# Swapping residues in a minibinder against VapC

The target is the bacterial ribonuclease VapC.

Target sequence: MRVFLDTNVLVAAFATRGLCADVLRDVLAEHELVVGEVVLAELGRALTRRLRLPETAVEEILEFLREHEVVPKPKEPASLPVRDLADRWILASALAARANVLITGDRDLLDIAAPAPLRILDPRAFWELARRRR

Starting binder: QKKKKKEEDEEDEEEIEKAAKEIFKLVKELAKMNPEAVDILLFFFYLKTSKSGKSLLDQLKELINKLKKFLKEIEKEEEQ

The two are predicted to dock like this:
């Protein structure tokens, strides 16, 4: 599957050794990771400011993610009824990447999962789906 | 021959052990400065090596170089 991870899932994956870390590892091993420039920009700021990583380490993490498929920022945010503008850019990026799945913990994005043109799952739901396929 | 191959494997094991000791020393020093960053950096290294085709020794040498670079960057920030 083509899997798009939102910024907070990636931040959580690096910040803790829990579910999001397991999801990232599984996507890297068993699926195709697709990333958006919008997400990379947000992640870079979070790794520097919230997680206080050295600048060169942040650059290396971003360079590693850029080795995967990277979609540019779309021309327009998504038109679906999402309250936060940042979430509309995340959704638009996942659609432009032709992702099969968007993984997010964001309630606003999860609430629109039914009408959305791609699957929107939280990390737990994705992890349970991956486990059954084994 | 088989004996020469074994000697090369033993030499690699010694270099791997030497690299591991260097990494442990660098990790201890990084942990004094920023213990949360150490955990994140080791997880990132694990992610990279899981996808790499490089030998274990080459990957450990790369990690040593990165850890030294991170230490130098953090020490530079403290001088300010």
């Amino acid at each position: 599957m083509r899997v798009f991870l939102d910024t907070n899932v990636l931040v959580a994956a690096f910040a803790t050794r829990g579910l999001c870390a397991d999801v990232l590892r599984d996507v890297l091993a068993e699926h195709e990771l697709v990333v958006g420039e919008v997400v990379l920009a947000e992640l870079g700021r979070a790794l520097t400011r919230r997680l206080r990583l050295p600048e060169t380490a942040v650059e290396e993490i971003l360079e590693f993610l850029r080795e995967h498929e990277v979609v540019p920022k779309p021309k327009e945010p998504a038109s679906l009824p999402v309250r936060d503008l940042a979430d509309r850019w995340i959704l638009a990026s996942a659609l432009a990447a032709r992702a099969n799945v968007l993984i997010t913990g964001d309630r606003d994005l999860l609430d629109i999962a039914a009408p959305a043109p791609l699957r929107i799952l939280d990390p737990r739901a994705f992890w349970e789906l991956a486990r059954r396929r084994r | 021959q088989k004996k020469k191959k074994k000697e090369e494997d033993e030499e690699d094991e010694e270099e791997i052990e030497k690299a591991a000791k260097e990494i442990f020393k660098l990790v201890k020093e990084l942990a004094k400065m920023n213990p949360e960053a150490v955990d994140i950096l080791l997880f990132f290294f694990y992610l990279k090596t899981s996808k790499s085709g490089k030998s274990l020794l080459d990957q450990l040498k790369e990690l040593i170089n990165k850890l030294k670079k991170f230490l130098k960057e953090i020490e530079k920030e403290e001088e300010q």

Every structure and binding effect described here is predicted by computation, not measured.

## Helices 2 and 3 of the binder

Round 1 swaps alanine 37 to histidine, phenylalanine 44 to tyrosine, leucine 47 to phenylalanine and phenylalanine 70 to tyrosine. Binder Phe44 and Leu47 cover a hydrophobic target patch including Phe14, Leu28 and Ile61. What is the net effect on binding?

Prediction: A large loss against the starting design, which remains the current lead. No reliable pose emerges; extra bulk may crowd the patch.

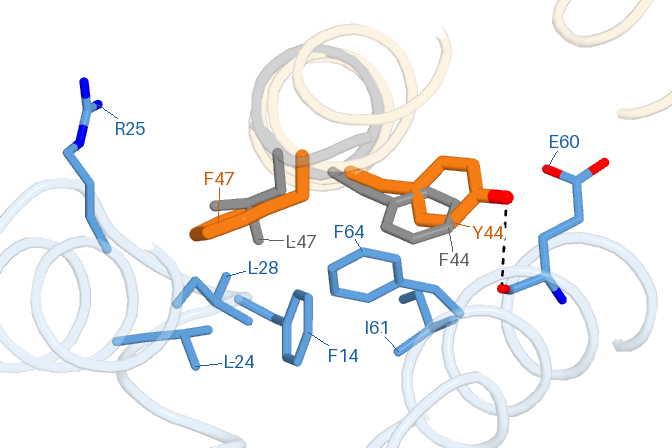
Leucine 47 to phenylalanine and phenylalanine 44 to tyrosine near target Phe14, Leu28 and Phe64, with old side chains gray, new ones orange and target residues blue. Throughout, dashed lines are the polar contacts of just the one model drawn; the discussion ignores those that don't recur across predictions.

Round 2 swaps isoleucine 40 to valine, phenylalanine 70 to leucine, glutamate 73 to arginine and isoleucine 74 to methionine. Binder Ile40 rests against target Phe14, Leu51 and Leu53, while the others meet target Pro54 to Ala57. Does affinity rise or fall?

Prediction: It falls, and the placement becomes uncertain. Valine's shorter reach may contribute.

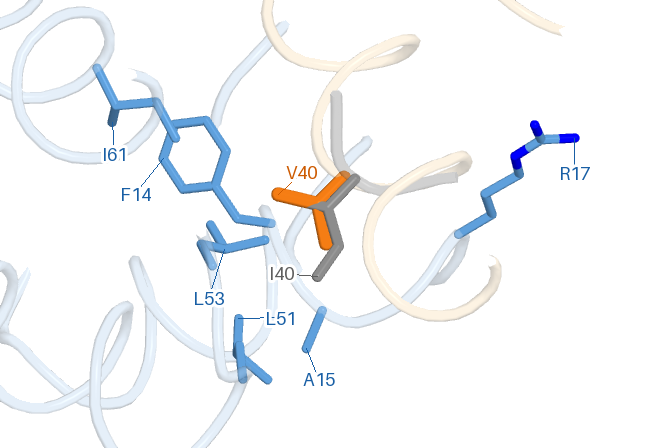
Isoleucine 40 to valine near target Phe14, Leu51 and Leu53.

Round 3 swaps alanine 37 to serine, aspartate 39 to glutamate, phenylalanine 70 to methionine and glutamate 73 to serine. Binder Glu73 hydrogen-bonds to target Thr56 and the backbone of Glu55 and Thr56. Would binding get stronger?

Prediction: No, it would weaken greatly, with no dependable pose. Serine may be too short to keep those bonds.

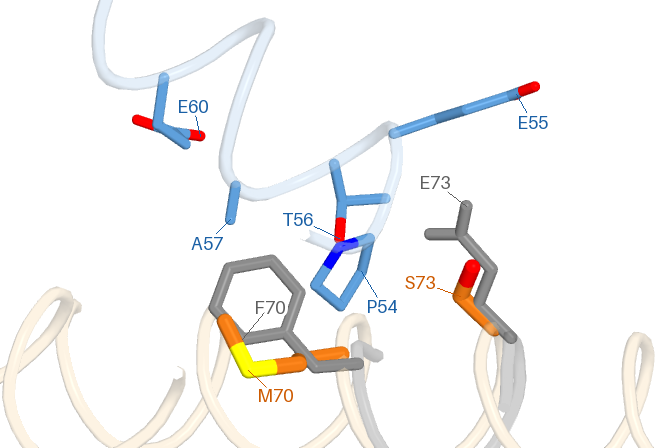
Phenylalanine 70 to methionine and glutamate 73 to serine near target Pro54, Glu55 and Thr56.

Round 4 swaps alanine 37 to arginine, aspartate 39 to isoleucine and leucine 47 to valine. Binder Asp39 forms a salt bridge with target Arg17, and Leu47 lies against target Phe14 and Leu28. Would this variant beat the current lead?

Prediction: Probably not; it falls far short and cannot be placed reliably. Isoleucine cannot form a salt bridge, and valine may underfill the patch.

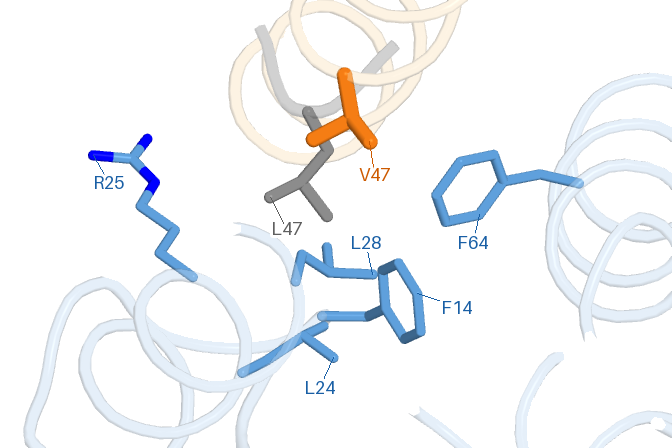
Leucine 47 to valine near target Phe14, Leu24 and Leu28.

Round 5 swaps leucine 47 to tyrosine, lysine 69 to tyrosine and phenylalanine 70 to valine. Binder Leu47 touches target Leu24 and Leu28, and the other two touch target Thr56. Is this likely to hurt the interaction?

Prediction: Yes, badly. The pose is unresolved, though a rigid ring may fit poorly at position 47.

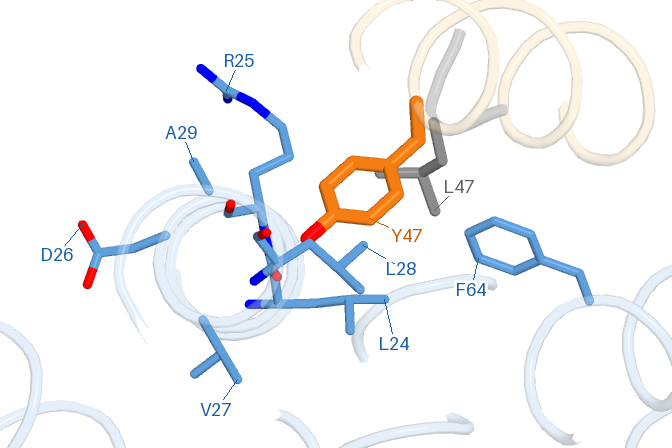
Leucine 47 to tyrosine, laid onto the earlier design's pose, near target Leu24, Arg25 and Leu28.

## Helix 2 and the loop before it

Round 6 swaps asparagine 34 to histidine, aspartate 39 to alanine, leucine 41 to alanine and leucine 47 to valine. Binder Asn34 hydrogen-bonds to the backbone of target Arg52, and Leu41 grazes target Ala57. Will the variant bind worse?

Prediction: Yes, worse, with no trustworthy pose. Shortening the helix 2 side chains plausibly costs both packing and the bridge to target Arg17.

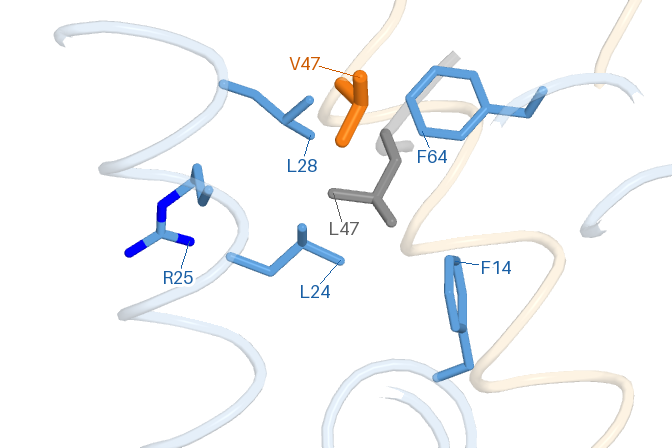
Leucine 47 to valine beside target Phe14, Leu28 and Phe64.

Round 7 swaps phenylalanines 43 and 44 to tryptophan, leucine 47 to valine and glutamate 73 to tyrosine. Both binder phenylalanines lean on target Phe14. What is the net effect?

Prediction: A loss in binding, and the pose is uncertain. Neighboring tryptophans may be too bulky, although valine 47 also appears in earlier losses.

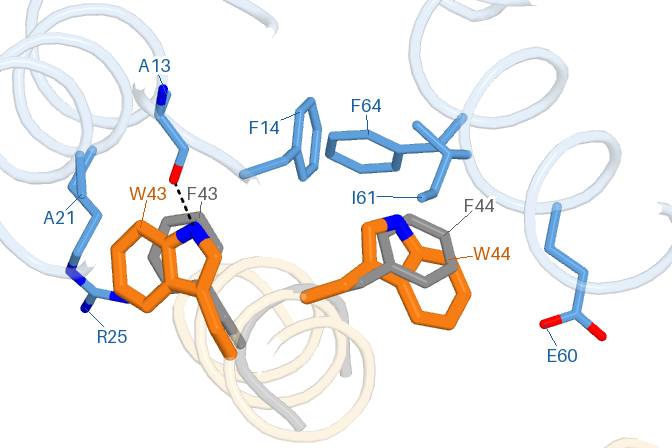
Phenylalanines 43 and 44 to tryptophan near target Phe14, Ala21 and Phe64.

Round 8 swaps aspartate 39 to glutamate, phenylalanine 44 to arginine and glutamate 73 to arginine. Binder Phe44 nestles against target Phe14, Glu60, Ile61 and Phe64. Does the variant lose or gain affinity?

Prediction: It loses affinity and has no clear pose. Despite the nearby target acid, a charge probably suits this mostly nonpolar spot poorly.

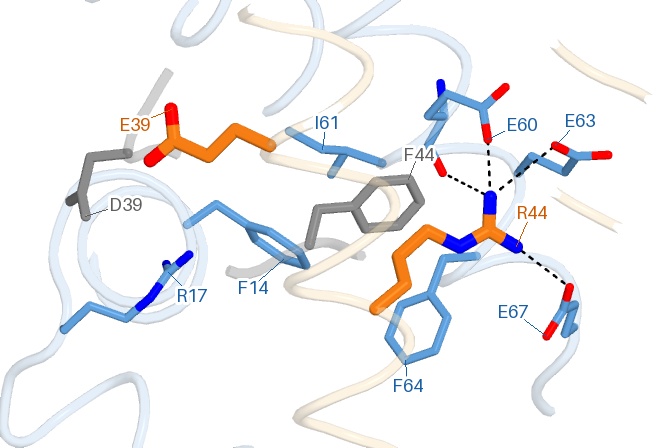
Phenylalanine 44 to arginine and aspartate 39 to glutamate near target Phe14, Arg17 and Glu60.

## The edges of the interface

Round 9 swaps glutamine 1 to serine, lysine 5 to leucine, leucine 41 to phenylalanine and leucine 42 to serine. Binder Leu41 brushes target Ala57; the rest make no lasting target contact. Would binding strengthen?

Prediction: No, it would weaken sharply, leaving no reliable pose. The old contacts do not explain this; the ring may clash, or serine may destabilize helix 2.

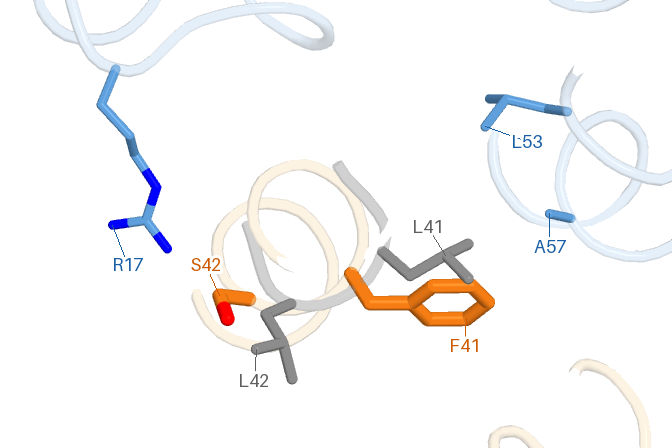
Leucine 41 to phenylalanine and leucine 42 to serine near target Arg17, Leu53 and Ala57.

Round 10 swaps aspartate 39 to glutamate, phenylalanine 44 to leucine, lysine 66 to serine and phenylalanine 70 to tyrosine. Binder Asp39 and Lys66 form salt bridges with target Arg17 and Glu60, respectively. Would this variant beat the current lead?

Prediction: Probably not; they are about even, so the lead stays. Binder Glu39 only skims target Arg17, Leu44 loses target Phe14, and Tyr70 trades target Ala57 for Pro54. Target Glu60 now has a hydrogen bond from binder Ser66 and a salt bridge from binder Lys48, which may offset the losses.

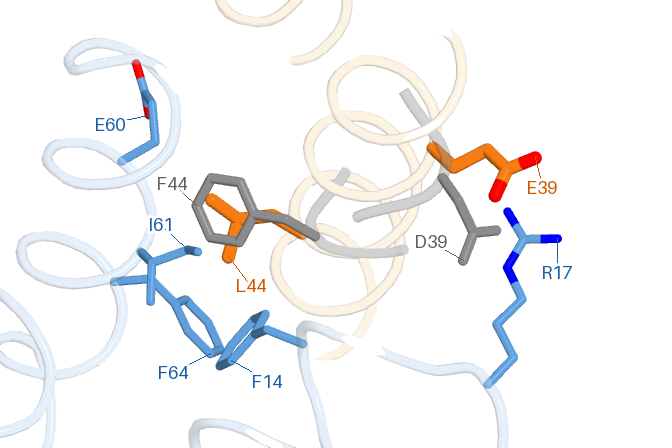
Phenylalanine 44 to leucine and aspartate 39 to glutamate near target Phe14, Arg17 and Ile61.

Round 11 swaps asparagine 34 to glutamate, leucine 41 to phenylalanine and lysine 69 to leucine. Binder Asn34 bonds to target Arg52's backbone, and Lys69 lies against target Thr56. Is the interaction likely to suffer?

Prediction: Yes, severely, and no pose is convincing. Phenylalanine 41 is again a suspect, as is losing a positive charge near target acids.

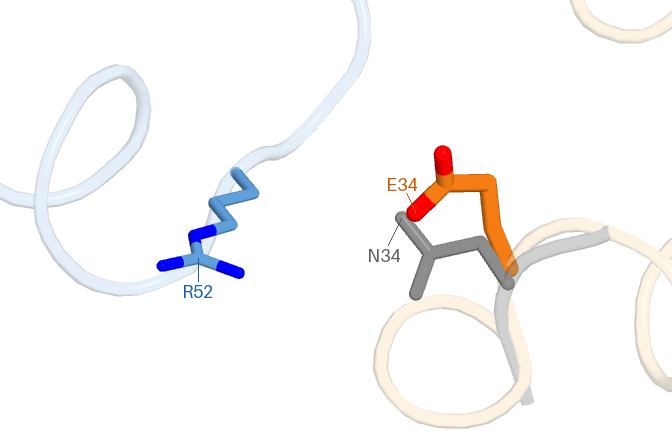
Asparagine 34 to glutamate, laid onto the earlier design's pose, near target Arg52.

## The surface around target Glu60 and Phe64

Round 12 swaps phenylalanine 44 to leucine, lysine 51 to glutamine, lysine 66 to serine and phenylalanine 70 to isoleucine. Binder Lys51 touches target Leu28, and Phe70 covers target Thr56 and Ala57. Will the variant bind worse?

Prediction: No, far better, and it becomes the current lead with all four swaps. Binder Gln51 keeps target Leu28, adds Phe64 and hydrogen-bonds to His68. Binder Ile70 spans target Pro54, Thr56 and Ala57. Leu44 and Ser66 make the same contacts as in round 10, so the difference likely lies in Gln51, Ile70, the retained Asp39 or some combination.

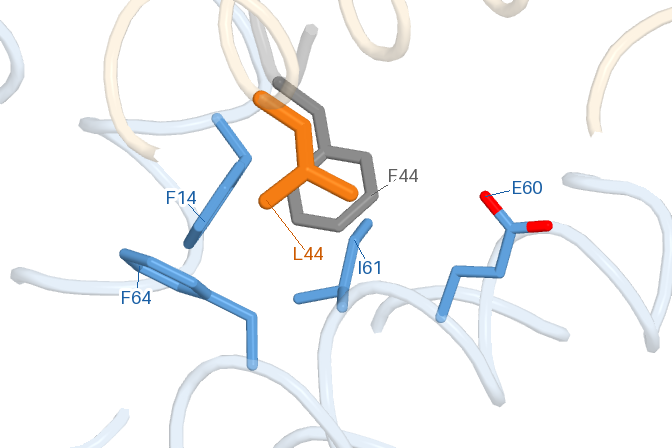
Phenylalanine 44 to leucine near target Phe14, Glu60, Ile61 and Phe64.

Round 13 swaps phenylalanine 43 to tyrosine, tyrosine 46 to alanine, leucine 47 to tryptophan and glutamine 51 to valine. Binder Tyr46 rests on target Arg25, Leu47 on target Phe14, Leu28 and Phe64, and Gln51 bonds to target His68. What is the net effect?

Prediction: A large loss in binding, without a credible pose. Valine's side chain cannot hydrogen-bond, and tryptophan may overfill leucine's space.

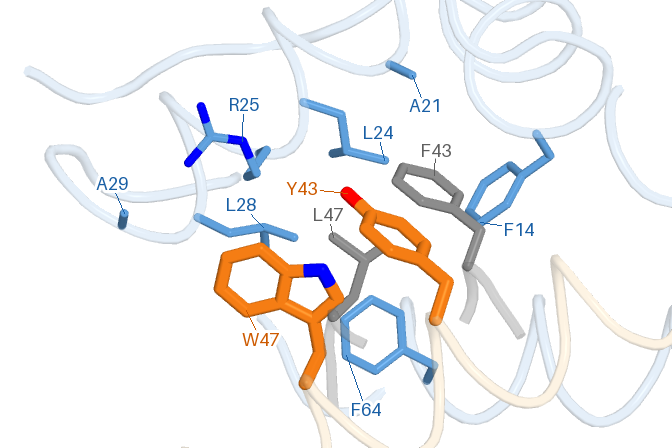
Leucine 47 to tryptophan and phenylalanine 43 to tyrosine near target Phe14, Ala21 and Leu28.

Round 14 swaps leucine 41 to methionine, serine 66 to valine and lysine 69 to arginine. These binder residues meet target Ala57, Glu60 and Thr56, respectively. Does affinity rise or fall?

Prediction: It rises, and all three swaps enter the current lead. Binder Met41 extends to target Glu60 and Ile61, while Val66 packs against Glu60 in place of a hydrogen bond. Binder Arg69 forms salt bridges with target Glu59 and Glu60, and Lys48 also pairs with Glu60. Fuller packing and complementary charge probably both help, though no swap is tested alone.

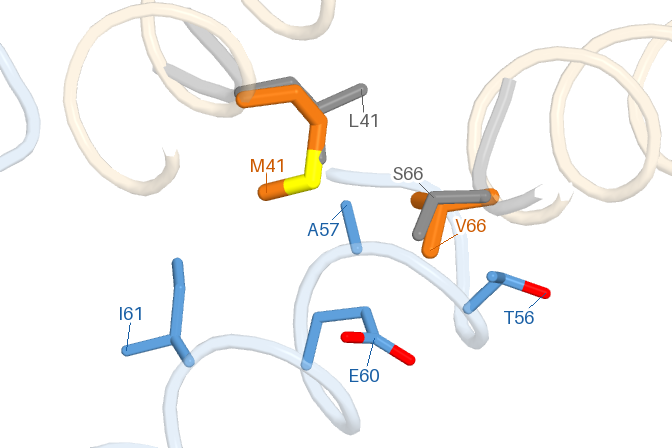
Leucine 41 to methionine and serine 66 to valine near target Ala57, Glu60 and Ile61.

Round 15 swaps glutamate 36 to glutamine, phenylalanine 43 to valine, leucine 44 to phenylalanine and glutamate 73 to aspartate. Binder Phe43 touches target Phe14, Arg17 and Ala21, and Glu73 bonds along target Glu55 and Thr56. Would binding get stronger?

Prediction: No, it would weaken greatly. Binder Gln36 settles against target Leu51 and Phe44 regains target Phe14. However, Val43 loses target Ala21, and Asp73 loses target Pro54 and the Glu55 backbone bond. The shorter side chains may cost more than the new contacts supply.

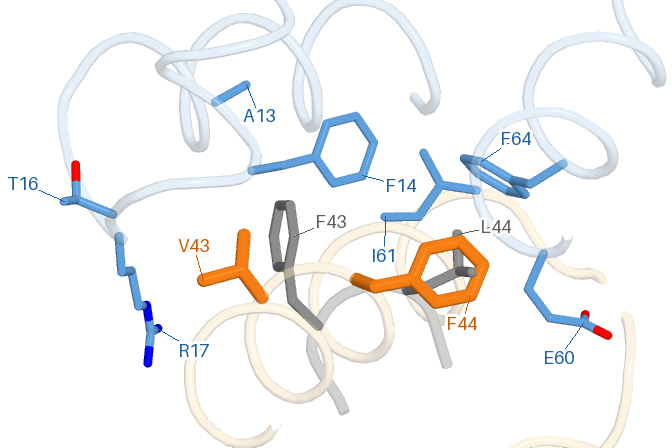
Phenylalanine 43 to valine and leucine 44 to phenylalanine near target Phe14, Arg17 and Phe64.

Round 16 swaps methionine 41 to arginine, leucine 47 to methionine and arginine 69 to leucine. Binder Met41 and Leu47 cover hydrophobic target surface, and Arg69 pairs with target Glu59 and Glu60. Would this variant beat the current lead?

Prediction: Probably not; it falls far short, with no dependable pose. Leucine cannot keep the salt bridges, and arginine may be unwelcome beside target Ile61.

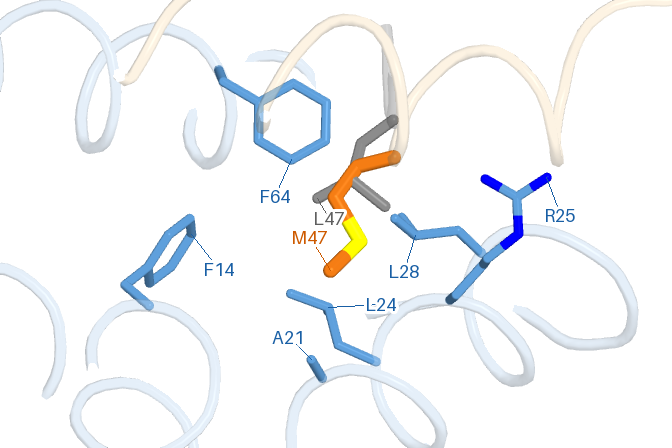
Leucine 47 to methionine near target Phe14, Leu24 and Leu28.

## What this target wants

The best design comes from round 14 and is predicted to bind far better than the start, with a confidently modelled interface. It carries Met41, Leu44, Gln51, Val66, Arg69 and Ile70.

Final binder: QKKKKKEEDEEDEEEIEKAAKEIFKLVKELAKMNPEAVDIMLFLFYLKTSQSGKSLLDQLKELINVLKRILKEIEKEEEQ

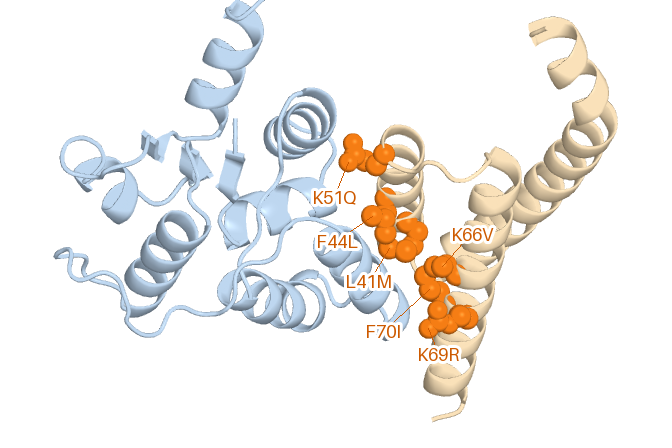
The whole final complex, with the target pale blue, the binder pale orange and side chains that differ from the start as orange spheres.

The predictions favor a hydrophobic face on binder helix 2, with Ile40, Met41, Phe43, Leu44 and Leu47 covering the target's Phe14, Leu28, Ile61 and Phe64 patch. On helix 3, binder Ile70 and Ile74 sit against target Pro54.

Around that core, they favor matched polar partners: binder Asp39 for target Arg17, binder Lys48 and Arg69 for the acidic Glu59 and Glu60 area, binder Gln51 for target His68, and binder Glu73 for the backbone at target Glu55 and Thr56.

They disfavor larger rings or arginine in the hydrophobic core, phenylalanine at binder position 41, and uncharged residues at 39 or 69. Every variant replacing binder Phe43, Leu47 or Glu73 is predicted to bind worse. Because swaps always come in groups, these preferences are inferences rather than isolated effects.